Interviewer: The target is an MmcQ-like protein, with this sequence: MNYQEAHQYLNEKPETREDFPFGKDVSVMKIKGKMFATLAQPKDGEPATMNLKCDPQEAIMLRDVFESVIPGYHMNKQHWNTVILDGTVPSGEIERMVDMSYGLVVKGLKVSLRKALETSHGQDAIYGALPTHENA

The starting minibinder is: QEPLTRASARRILERYFERHGLPLTERIIDKMLEYVEKNGIDTVAAFERMVETLFDLGEEGVREWLRHLLQ

A model of the two together, with the target as the first chain:
């Protein structure tokens, strides 16, 4: 998955808003005002990178499995990973990590905002990457 | 629309740092102003949006971001 594919996939998540609070070179993807991803443009021969929220135990496991998954850069390293978009992490894994980050952030929203999303889009569209819809 | 100044940046930073129990220093303000100049963040509204987004990372994330800023 390259920069353009990642940008498209992120923006396809329900009600995603793209913002540039740190400048043009980094997209911050928000759901109801809360960040669920960042996407940095490739620059100076370096690949694009993405920051994603992750369960702390799974974050450690993903870093062990994938060389291009590292502790979150400029982020809380317990809850965030950086994915280097260098072609070595399969696109399906990146999509799953995006979906997980989105679902985790939505679970942390105020109840009214979370319920509005669930009503508009359905549980599967929002939480499909999480272990079970019944578990918060 | 309102241009960012050192005074308005300080007021915004003071609010967020105090709310989260973090010490605000003149060095942090200096480095923040350098950062926003380089990145084209030149209004009060844009700066507040940046700071709000930064604090979404939580205290540990903010401390890590500040550590890189001050290097």

Designer: All structures and binding effects discussed here are computed predictions, not measurements.

Interviewer: Which direction does affinity move with H68L?

Designer: Downward, in the prediction. In the binder's helix 4, histidine rests against target H74. Leucine touches both target Y73 and H74, yet does worse, so this site may prefer a polar side chain.

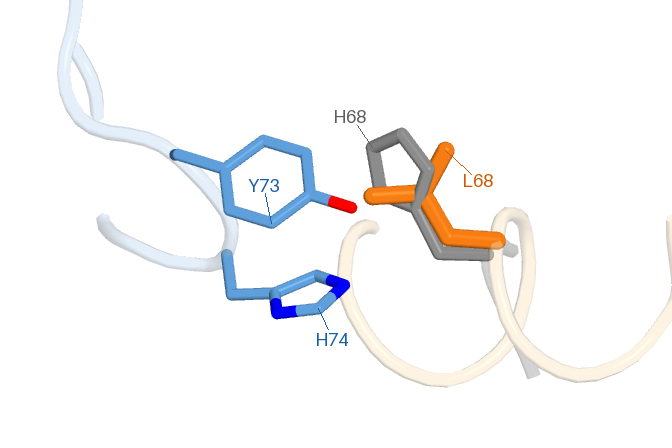
H68L beside target Y73 and H74, with the old side chain gray, the new one orange and target residues blue. Dashes in these pictures mark polar contacts in a single prediction; a bond that most other predictions lack is treated as absent in the text.

Interviewer: Is binding better after N39S with D56H?

Designer: No, it's predicted to be far worse. Binder N39, in helix 2, only grazes target F22 and G23, while loop residue D56 forms a salt bridge with target K34. The variant has no reliable pose, and I can't divide the blame.

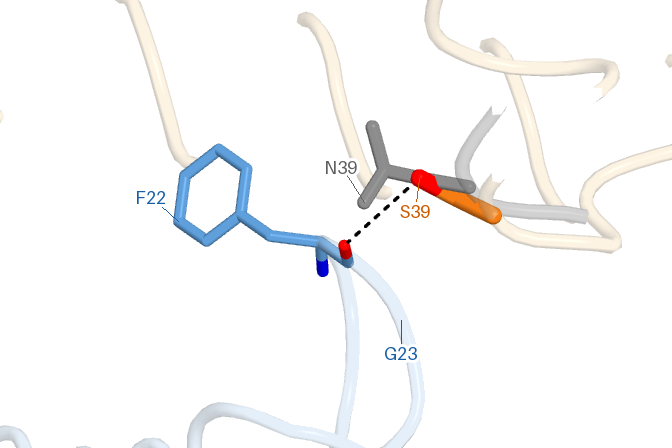
N39S near target F22 and G23.

Interviewer: Do D56P and E60G make the association less stable?

Designer: Yes, much less stable in the model, with no trustworthy placement. These loop substitutions remove the acids that pair with target K34 and hydrogen-bond to target N76. Proline restricts a backbone and glycine loosens it, so the loop's shape may suffer too.

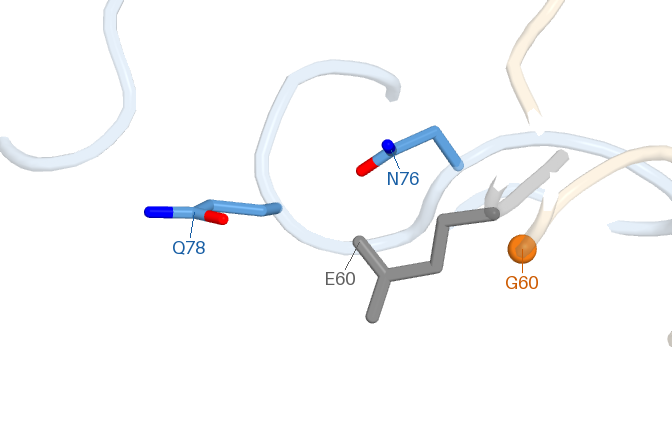
E60G near target N76 and Q78.

Interviewer: How does D56Y alone affect recognition of the target?

Designer: Predicted recognition suffers badly, and the pose becomes uncertain. A bulky, neutral ring can't replace the salt bridge to target K34. Either the lost charge or the added size could be responsible.

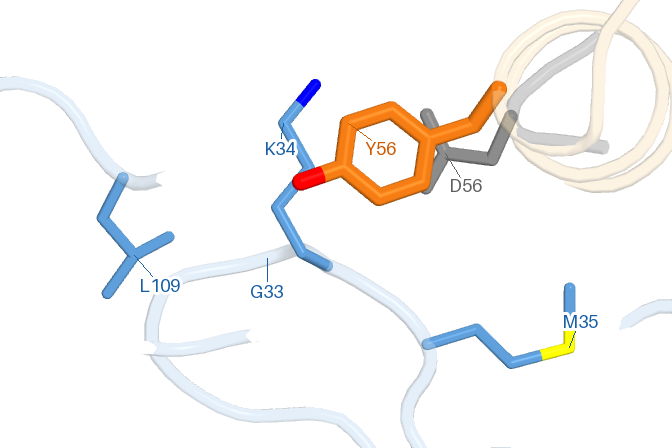
D56Y laid onto the earlier design's pose, near target G33, K34 and M35.

Interviewer: What happens to binding when the binder carries L57S?

Designer: It's expected to deteriorate. This loop leucine lies against target M35 and M75. Serine keeps the M75 contact and gains a backbone-to-backbone hydrogen bond with target N76, but leaves M35, while binder W65 loses target F22. New contacts from binder T53 to target V28 and binder D56 to the target's M35 backbone apparently don't compensate.

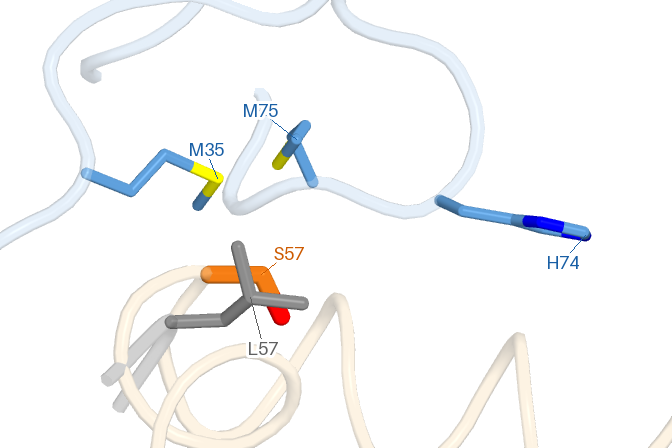
L57S beside target M35, H74 and M75.

Interviewer: Which way does affinity go with T53D?

Designer: Sharply downward, by prediction, with no dependable pose. The helix 3 threonine nestles against target P21, F22 and K30, and hydrogen-bonds to that lysine. An acid might seem a good partner for lysine, but burying charge beside proline and phenylalanine is probably costly.

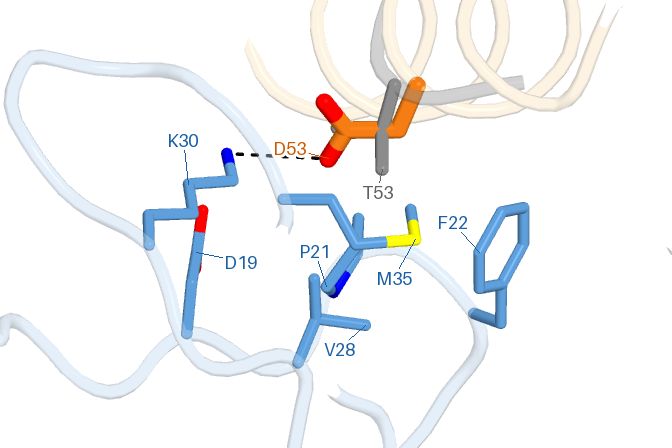
T53D among target D19, P21, F22 and K30.

Interviewer: Is binding better after M50W and H68N, or not?

Designer: It's modelled as worse. The helix 3 methionine covers target P21 and F22, whereas tryptophan engages only P21, hydrogen-bonding to its backbone. Asparagine at binder position 68 loses hold of target H74. The pose shifts, and although new contacts form, binder I41 leaves target F22 and binder R49 loses its salt bridge to target D19.

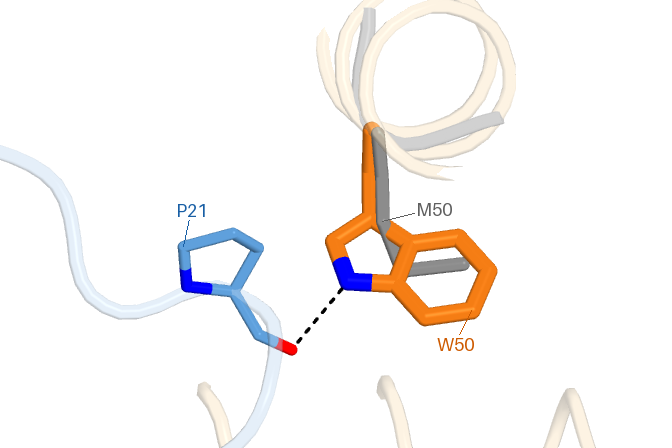
M50W beside target P21, with the old binder laid onto the new pose.

Interviewer: Does I41Y with M50V destabilize the complex?

Designer: Yes, severely in the prediction, leaving no credible pose. Binder I41, in a loop, and M50 both touch target F22. Enlarging one and shortening the other plausibly spoils the hydrophobic fit around that ring.

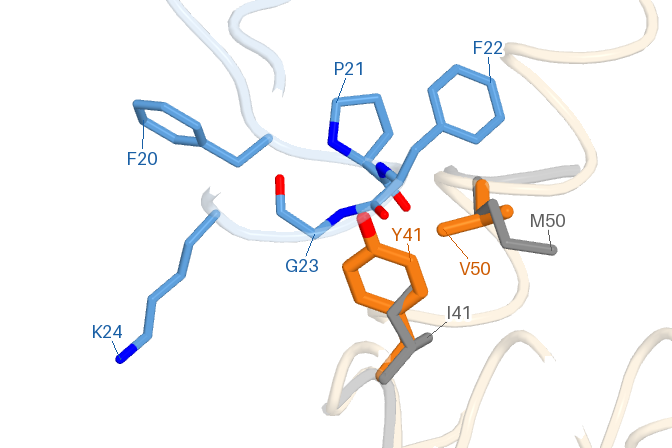
I41Y and M50V laid onto the earlier design's pose, near target P21, F22 and G23.

Interviewer: Could you help me understand what Y35L and I41L do to recognition?

Designer: It suffers in the model. Binder Y35, in helix 2, hydrogen-bonds to the backbone of target F22, while its replacement makes no lasting contact. Binder L41 still touches that phenylalanine, and binder N39 picks up target G23. The missing hydroxyl may matter, but this round doesn't isolate it.

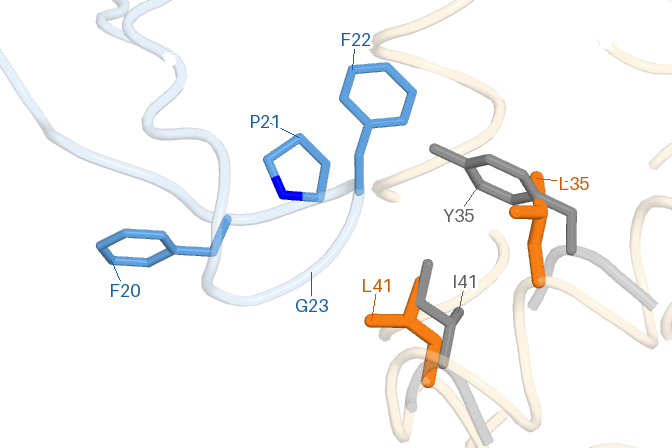
I41L and Y35L near target P21, F22 and G23.

Interviewer: What happens with D56S and E60D?

Designer: Predicted binding deteriorates. The loop gives up its salt bridge to target K34 and its hydrogen bond to target N76. Serine merely brushes target M35 and M75, and the shorter acid hardly reaches target H74.

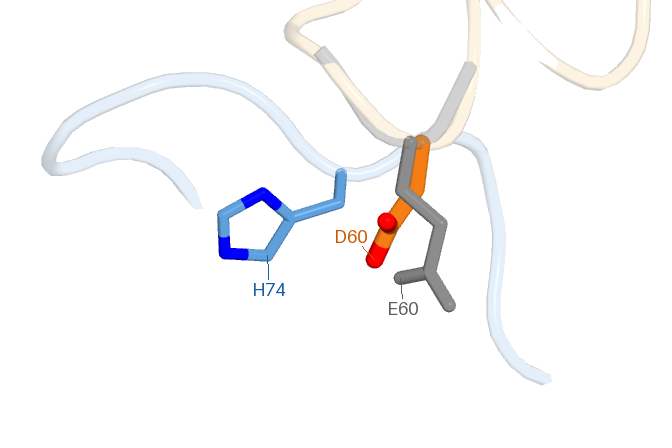
E60D near target H74, with the old binder laid onto the new pose.

Interviewer: Where does affinity move with I41V and E60R?

Designer: Far downward, as computed. Valine offers target F22 less surface, and arginine reverses the charge of the residue that bonds to target N76. Either could hurt, but the pose is too uncertain to show new contacts.

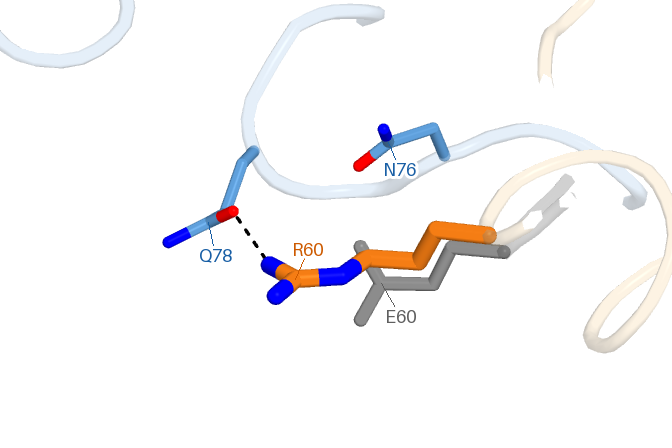
E60R near target N76 and Q78.

Interviewer: Is binding better after D56Q and W65V?

Designer: No, the prediction is far worse, without a settled pose. Glutamine lacks the charge that pairs with target K34. In helix 4, valine is probably too small to span target F22 and H74 as tryptophan does.

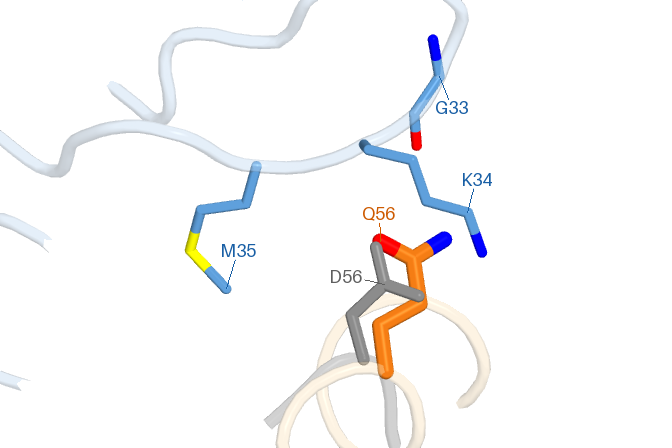
D56Q laid onto the earlier design's pose, near target G33, K34 and M35.

Interviewer: Do R49H and L54A make the association less stable?

Designer: Yes, predicted stability falls steeply, and no convincing pose emerges. In helix 3, histidine is a poor substitute for the arginine pairing with target D19, and alanine removes most of the leucine lying against target F22. The starting design remains the current lead.

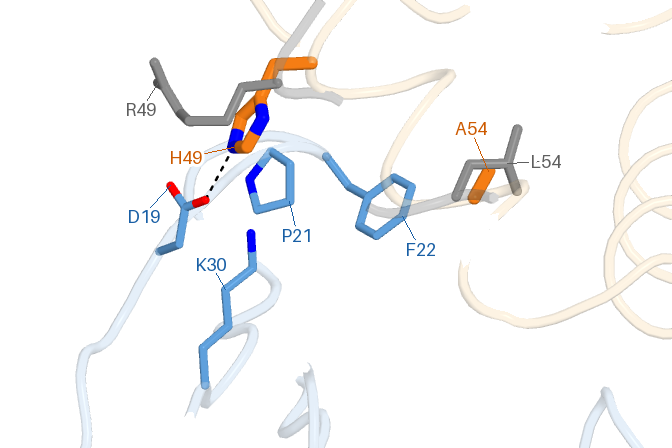
R49H and L54A near target D19, P21, F22 and K30.

Interviewer: What is the effect of L57G on recognition?

Designer: Predicted recognition improves greatly, and this becomes the current lead. Glycine gives up leucine's packing with target M35 and M75 and makes a backbone-to-backbone hydrogen bond with target N76. Binder D56 now touches target M35 and bonds to its backbone, and binder T53 reaches target V28, though some packing on target K30, F22 and H74 goes.

Serine makes the same bond to target N76 and fares worse, so that bond alone can't explain the gain. I infer that having no side chain lets the loop approach or bend more comfortably.

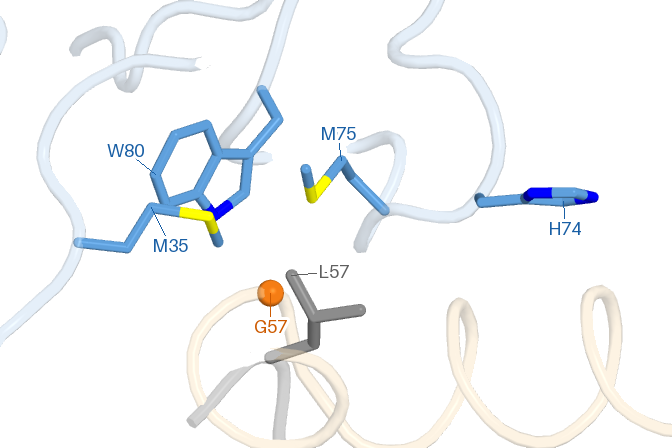
L57G near target M35, H74, M75 and W80.

Interviewer: What happens when that lead carries E60Y and G61D?

Designer: Binding is predicted to improve, so both substitutions stay. In the glycine-bearing loop, E60 contacts target N76 and K77. Tyrosine instead lies among target F22, M35, H74 and M75, a largely hydrophobic patch suited to a ring. Binder position 61 goes from glancing contact to packing against target M75, with a backbone-to-backbone bond to target H74.

Binder E59 also gains target M35, a salt bridge to target K53 and a backbone bond to target N76, while binder T53 and D56 lose hydrogen bonds. Neither substitution can take sole credit.

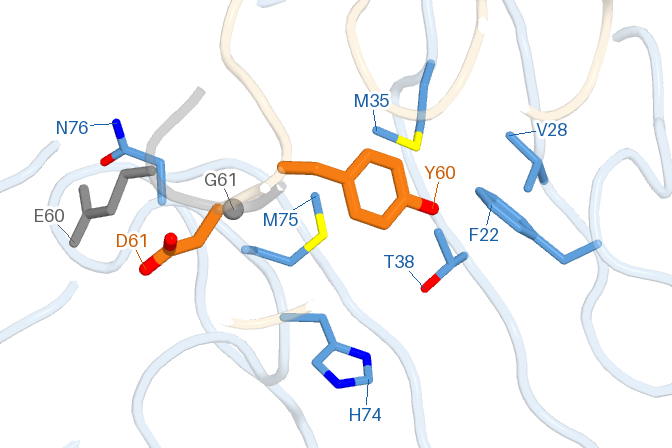
E60Y and G61D among target F22, M35, H74 and M75, with the old binder laid onto the new pose.

Interviewer: Which direction does affinity take with E59M and D61E?

Designer: Steeply downward, in the model. Binder E59 engages target M35, K53, N76 and W80, and methionine holds none of them steadily. Binder E61 touches target H74, M75 and N76 but lacks the backbone bond to H74. Helix 4 also loses packing on target F22 and a hydrogen bond to target H74, suggesting the disturbance spreads beyond the loop.

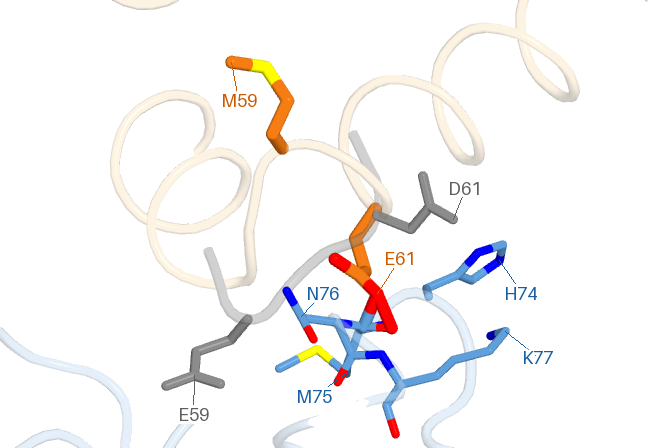
E59M and D61E near target H74, M75, N76 and K77, with the old binder laid onto the new pose.

Interviewer: Is binding better after E59D and H68D, or not?

Designer: Better, the prediction says, and both join the current lead. Binder D59 keeps the packing with target M35 and W80 and the backbone bond to N76, but drops the K53 salt bridge and W80 hydrogen bond. Binder D68 keeps histidine's contacts with target H74 and trades packing against target Y73 for a hydrogen bond, a natural role for a carboxylate. That may help, though the two substitutions aren't separated. Binder D56 also loses its bridge to target K34, so neither salt bridge seems essential here.

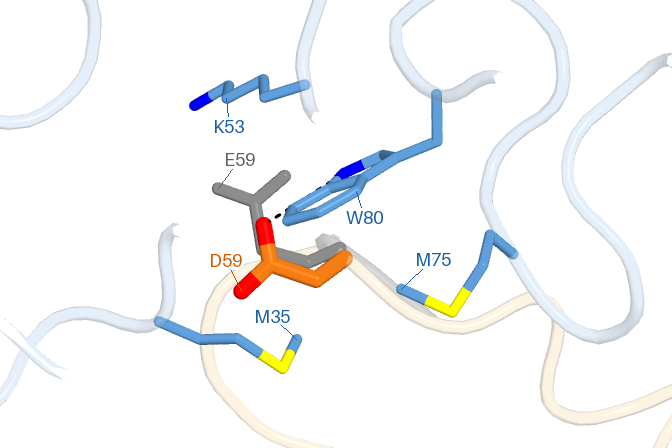
E59D near target M35, K53, M75 and W80.

Interviewer: Does D59F make the association less stable?

Designer: Yes, far less stable by prediction. Phenylalanine retains the packing with target M35 and W80 and the backbone bond to N76, so the contacts don't explain it. Perhaps an acid near target K53 helps even without a direct salt bridge.

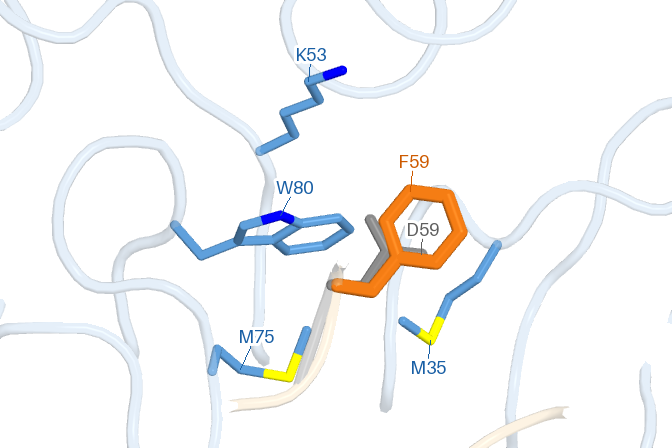
D59F near target M35, K53, M75 and W80.

Interviewer: Which design is best overall?

Designer: The one carrying L57G, E59D, E60Y, G61D and H68D. It's predicted to bind far better than the start, with a confidently modelled interface: QEPLTRASARRILERYFERHGLPLTERIIDKMLEYVEKNGIDTVAAFERMVETLFDGGDYDVREWLRDLLQ

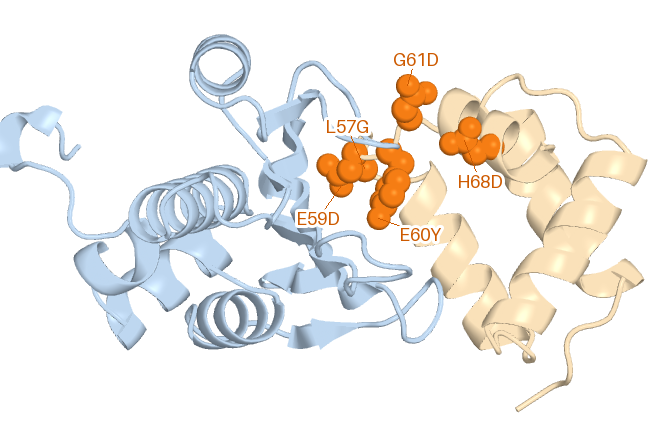
The final complex, with the target pale blue, the binder pale orange and side chains that differ from the start as orange spheres.

Interviewer: What does this target want from a binder?

Designer: The predictions favor an uncharged, mostly hydrophobic surface around target P21 and F22, supplied by binder I41, M50, T53, L54 and W65, with R49 pairing with target D19 alongside.

In the binder's loop, they favor glycine at 57, the only gain traced to a single substitution. They also favor an acid at 59, tyrosine at 60 against target F22, M35, H74 and M75, and aspartate at 61, with backbone bonds to target N76 and H74. In helix 4, they favor polar partners: E64 for target H74 and K77, and D68 for target Y73 and H74.

On the binder, they argue against aspartate at 53, tyrosine at 56, serine at 57, phenylalanine at 59 and leucine at 68. Every variant replacing D56 also does worse, as does every one altering the hydrophobic residues around target F22, though most of that evidence comes from paired substitutions.